# Reading an antibody interface on a tautomerase family protein

A stretch of helix and the loop that follows it form the surface this antibody Fv covers on its target, a tautomerase family protein. The patch mixes charged side chains with small and nonpolar ones.

Target sequence: MPLVKLYLRKGKSPEYVRSVADAVHEALVAAANVPADDRFQIIQQLEDDRLIAHPTYGGVNRSRDLIMVEITLNSGRTVEIKKNLYAEIVSRMGRAADVRPDDVLISLVEVSKENWSFGGGRATYAG

Starting antibody: VH: QVQLVQSGAEVKKPGASVKVSCKAFGYTFTSSRIHWVRQAPGQGLEWVGNIRPANGKTNYAQKFQGRVTMTRDTSISTAYMELSRLRSDDTAVYYCARGVIETASLDIWGQGTMVTVSS VL: DIQMTQSPSSVSASVGDRVTIACRASESILKYLNWYQQRPGKAPQLLIYAASNLQSGVPSRFSGSGSGTDFTLTINSLQPEDFATYYCQQDFRHTLTFGGGTKLEIK

Every structure and binding outcome here comes from computation, not experiment. Residues are numbered sequentially along each chain, and the antibody's are marked heavy or light. Each trial makes one replacement in the baseline, the best design so far.

## Trial 1: Heavy p.Arg33Asn

Heavy p.Arg33Asn is predicted to weaken binding. In CDR-H1, the arginine forms a salt bridge with target Asp98 and a hydrogen bond to the backbone of target Arg95. The variant cannot be placed reliably on the target, plausibly because asparagine lacks both the charge and the reach. Arginine stays.

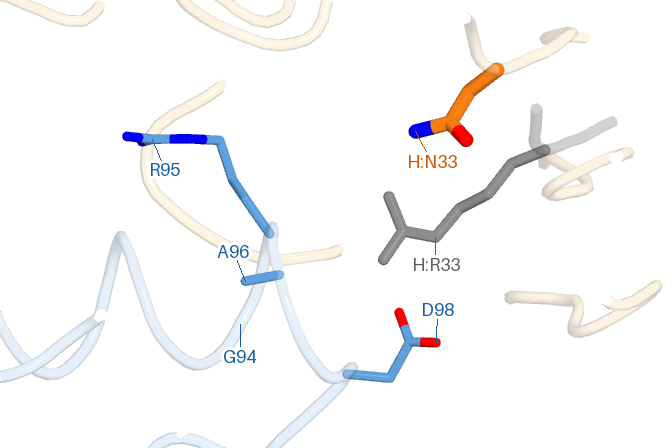
Heavy p.Arg33Asn, with the old side chain in gray, the new one in orange, and target Gly94, Arg95, Ala96 and Asp98 in blue. Dashes in these pictures mark polar contacts in a single prediction; the text counts only contacts that most of the models share.

## Trial 2: Light p.Tyr32Phe

Light p.Tyr32Phe is expected to be detrimental to binding relative to the baseline. This CDR-L1 tyrosine rests against target Glu88 and Arg95 and hydrogen-bonds to both. Phenylalanine leaves the binding mode uncertain. Since it removes only the hydroxyl, that group probably matters, and the baseline keeps it.

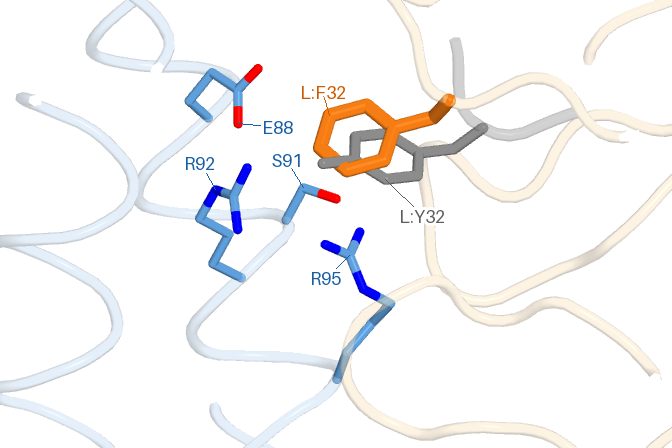
Light p.Tyr32Phe with target Glu88, Ser91, Arg92 and Arg95.

## Trial 3: Light p.Leu30Asp

Put simply, light p.Leu30Asp makes the modelled antibody stick less tightly. The leucine, also in CDR-L1, lies against Ala87 and Glu88 on the target helix. Aspartate yields no dependable structure, but it would trade nonpolar contact for a negative charge near a glutamate. Leucine remains.

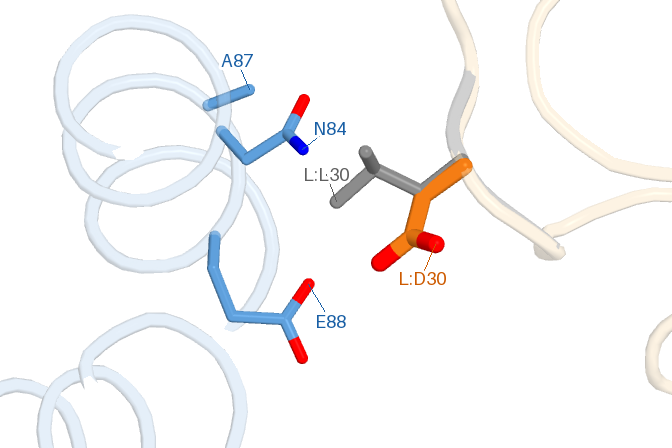
Light p.Leu30Asp, overlaid on the baseline pose, with target Asn84, Ala87 and Glu88.

## Trial 4: Heavy p.Lys57Thr

With heavy p.Lys57Thr in place, the antibody is predicted to bind as before. Lysine and threonine both touch target Asp98 from this CDR-H2 position, suggesting that the lysine's positive charge adds little. The baseline is unchanged.

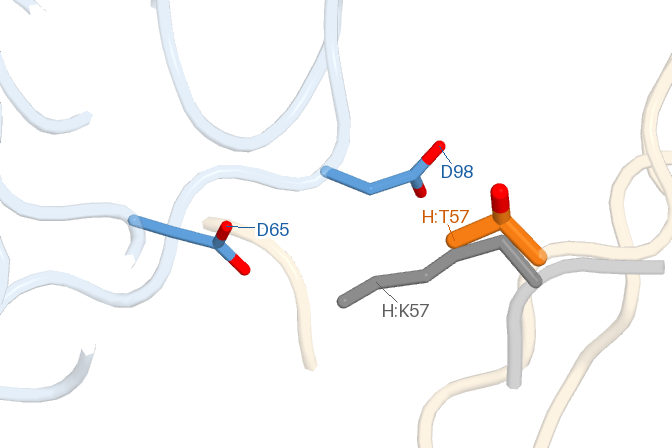
Heavy p.Lys57Thr with target Asp65 and Asp98.

## Trial 5: Light p.Phe92Tyr

For light p.Phe92Tyr, computed affinity decreases relative to the baseline. The CDR-L3 phenylalanine covers target Ala87 and Ser91, and its backbone hydrogen-bonds to that serine. How the tyrosine variant sits is unclear, though its hydroxyl may be hard to accommodate against the helix. Phenylalanine is retained.

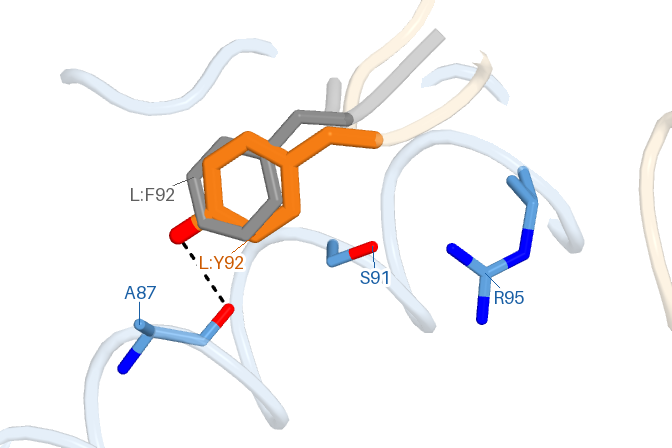
Light p.Phe92Tyr with target Ala87, Ser91 and Arg95.

## Trial 6: Light p.His94Phe

When you put light p.His94Phe into the antibody, predicted affinity rises. From CDR-L3, both rings lean on Arg100 and Pro101 in the target loop, while heavy Lys57 loses its contact with target Asp98. The less polar phenylalanine may better suit the proline ring and the arginine's hydrocarbon stem. It joins the baseline.

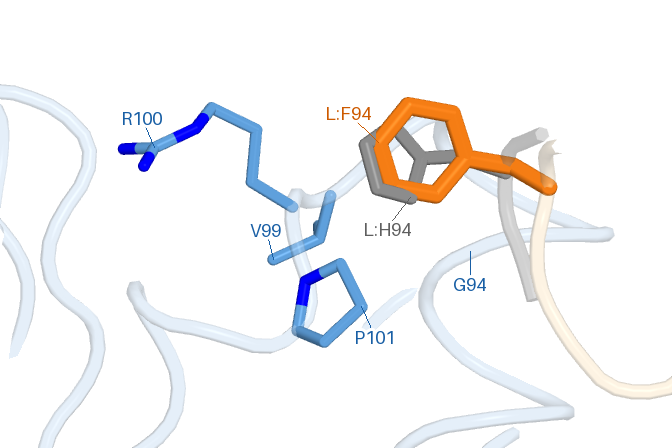
Light p.His94Phe with target Gly94, Val99, Arg100 and Pro101.

## Trial 7: Light p.Tyr32Trp

Light p.Tyr32Trp greatly weakens predicted binding. In this baseline, the tyrosine hydrogen-bonds to target Glu88 and nestles against it and target Arg95. Tryptophan gives no trustworthy complex. Its larger ring may crowd the site, and it has no hydroxyl to offer. Tyrosine stays.

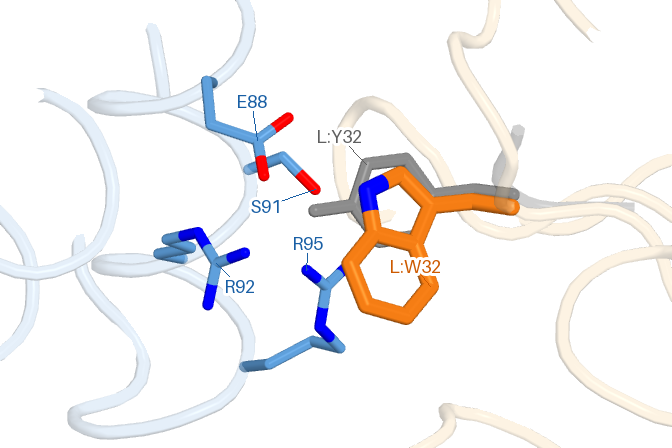
Light p.Tyr32Trp with target Glu88, Ser91, Arg92 and Arg95.

## Trial 8: Heavy p.Arg52Leu

Relative to the baseline, heavy p.Arg52Leu is expected to be highly detrimental to binding. This CDR-H2 arginine hydrogen-bonds to the backbone of target Arg95 and Ala96 and forms a salt bridge with target Asp98. A helix's final turn exposes carbonyl oxygens, natural partners for a positively charged donor. Leucine offers neither charge nor side-chain hydrogen bonds, and the variant's placement is unresolved. Arginine remains.

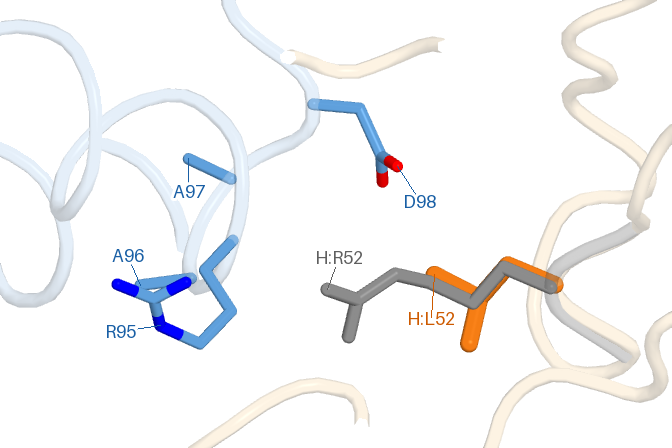
Heavy p.Arg52Leu, overlaid on the baseline pose, with target Arg95, Ala96, Ala97 and Asp98.

## Trial 9: Heavy p.Arg52Trp

Heavy p.Arg52Trp makes the modelled antibody stick far less tightly. The same backbone bonds and salt bridge are at stake, and again no reliable arrangement emerges. Alongside leucine, this suggests that bulk cannot stand in for arginine's charged tip. The baseline holds.

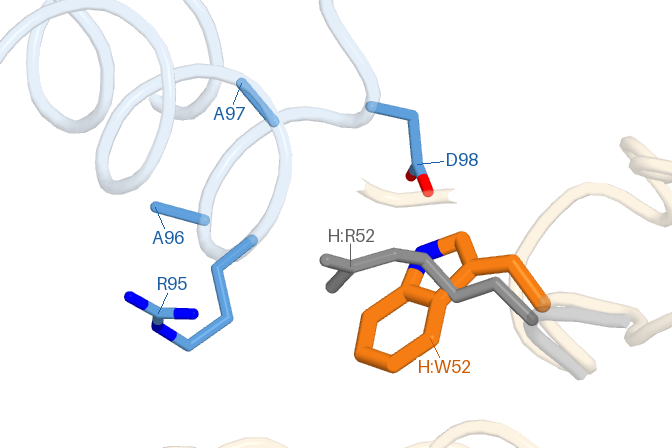
Heavy p.Arg52Trp, overlaid on the baseline pose, with target Arg95, Ala96, Ala97 and Asp98.

## Trial 10: Heavy p.Asn55Leu

Once heavy p.Asn55Leu is made, the antibody is predicted to bind about as before. The CDR-H2 asparagine only grazes target Asp98, and leucine finds no consistent partner. Heavy Lys57 shifts away from target Lys12 and onto target Asp98, which also gains a hydrogen bond from heavy Asn59. These shifts bring no clear net benefit, so asparagine stays.

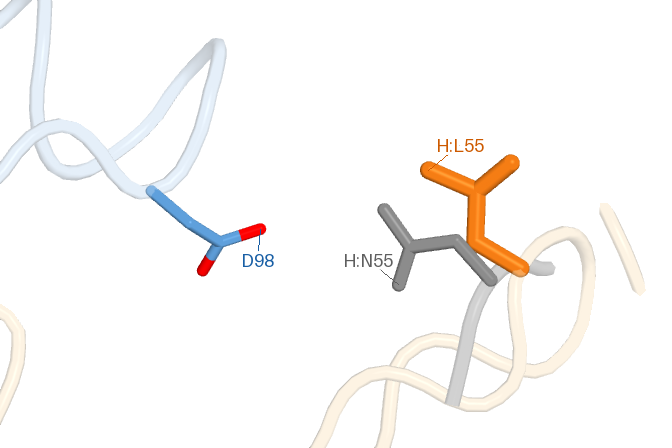
Heavy p.Asn55Leu with target Asp98.

## Trial 11: Light p.Asp91Gly

For light p.Asp91Gly, computed affinity increases over the baseline. Either residue at this CDR-L3 position merely brushes target Arg95, but neighboring light Phe92 gains a backbone hydrogen bond to that arginine. Removing the side chain may let the loop settle more favorably.

Elsewhere, heavy Asn59 gains a hydrogen bond to target Asp98, and heavy Lys57 leaves the like-charged target Lys12. Heavy Arg33 gives up its bond to the backbone of target Gly94 and its packing against target Arg95. Glycine is carried forward.

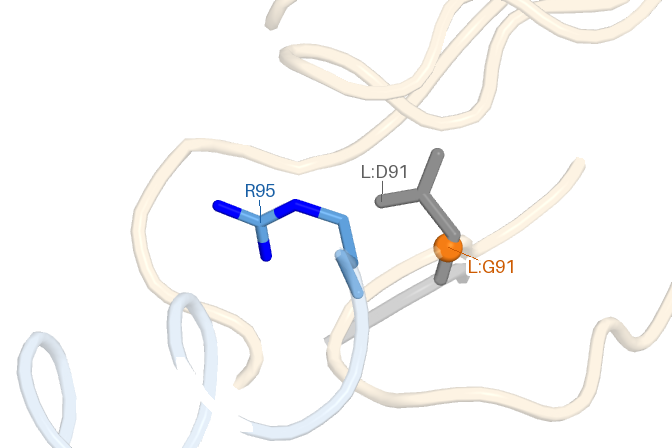
Light p.Asp91Gly with target Arg95.

## Trial 12: Light p.Tyr32Arg

When you introduce light p.Tyr32Arg, predicted affinity falls sharply. The tyrosine now hydrogen-bonds to target Glu88, Arg92 and Arg95. The variant's geometry is uncertain, but arginine would remove the ring and hydroxyl and put positive charge near the target's own arginines. Tyrosine is retained.

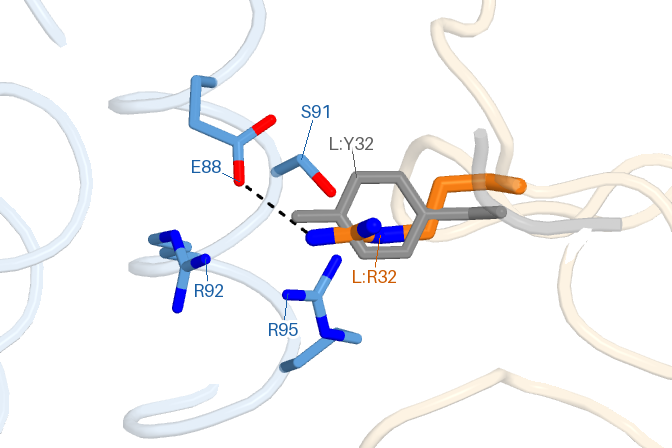
Light p.Tyr32Arg with target Glu88, Ser91, Arg92 and Arg95.

## Trial 13: Light p.Phe94Trp

Light p.Phe94Trp has essentially no effect on predicted binding. The phenylalanine now spans target Gly94, Asp98, Val99, Arg100 and Pro101. Tryptophan keeps only target Arg100 and Pro101, while heavy Ile101 gains contact with target Arg95. The site seems to accept either hydrophobic ring, and phenylalanine stays.

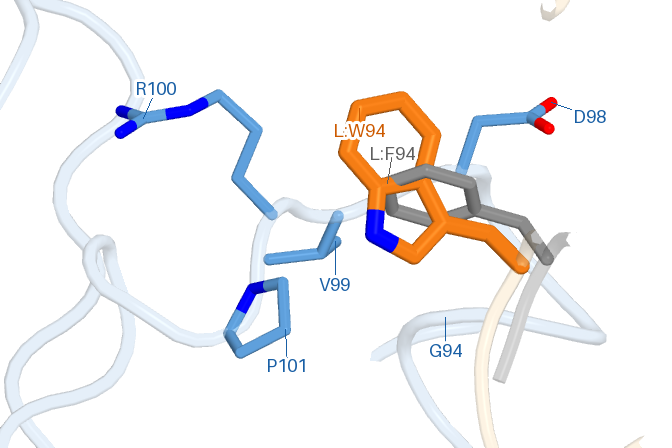
Light p.Phe94Trp with target Gly94, Asp98, Val99, Arg100 and Pro101.

## Trial 14: Light p.Arg93Asn

Light p.Arg93Asn is expected to benefit binding relative to the baseline. The CDR-L3 arginine touches target Pro101, whereas asparagine sits against target Gly94. Heavy Arg33 regains its hydrogen bond to that glycine's backbone, and light Phe94 loses contact with target Pro101. A shorter, neutral side chain may fit this arginine-rich surface better, though the contacts alone do not settle the cause. Asparagine enters the baseline.

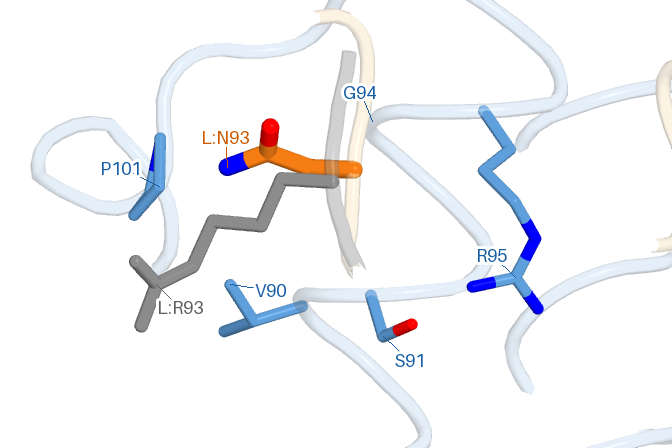
Light p.Arg93Asn with target Val90, Ser91, Gly94, Arg95 and Pro101.

## Trial 15: Light p.Phe94Ser

Put simply, light p.Phe94Ser makes the modelled antibody stick much less tightly. Phenylalanine covers target Gly94, Asp98, Val99 and Arg100, but serine reaches only the glycine. Light Tyr32 also loses its hydrogen bond to target Arg92, and light Asn93 its contact with target Gly94. A small polar side chain apparently leaves too much of the loop uncovered. Phenylalanine remains.

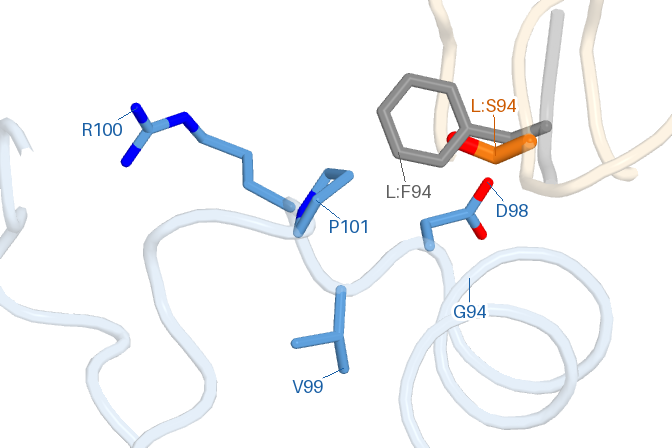
Light p.Phe94Ser with target Gly94, Asp98, Val99, Arg100 and Pro101.

## What this target wants from a binder

The best design overall carries light p.Asp91Gly/p.Arg93Asn/p.His94Phe, all in CDR-L3. Its predicted binding is far better than the starting antibody's, with moderate confidence in the modelled interface.

Final antibody: VH: QVQLVQSGAEVKKPGASVKVSCKAFGYTFTSSRIHWVRQAPGQGLEWVGNIRPANGKTNYAQKFQGRVTMTRDTSISTAYMELSRLRSDDTAVYYCARGVIETASLDIWGQGTMVTVSS VL: DIQMTQSPSSVSASVGDRVTIACRASESILKYLNWYQQRPGKAPQLLIYAASNLQSGVPSRFSGSGSGTDFTLTINSLQPEDFATYYCQQGFNFTLTFGGGTKLEIK

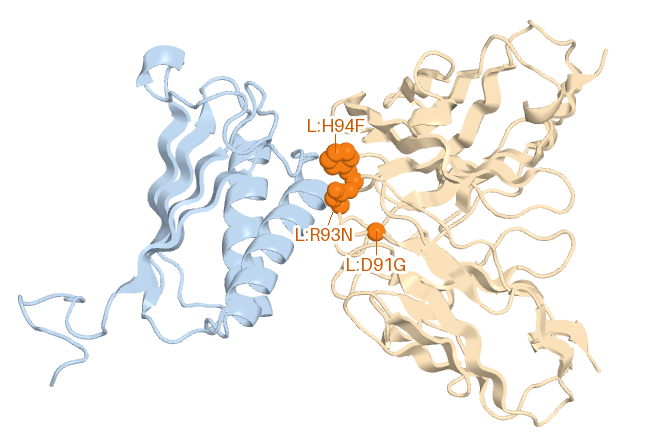
The final complex, with the target in pale blue, the antibody in pale orange, and side chains that differ from the start as orange spheres.

Where the target helix ends, the predictions favor arginines at heavy 33 and 52, which bond to the backbone and pair with target Asp98. Along the helix, they favor tyrosine at light 32, bringing both ring and hydroxyl to target Glu88 and Arg95, and nonpolar light Leu30 and Phe92 over target Ala87. In the rest of CDR-L3, they favor glycine at light 91, neutral asparagine at light 93, and phenylalanine or tryptophan at light 94 against the target loop. Heavy 55 and 57 tolerate the replacements tried.

The predictions argue against uncharged substitutes for heavy Arg33 or Arg52, exchanging light Tyr32 even for another aromatic, an acid at light 30, an added hydroxyl at light 92, and a small polar side chain at light 94.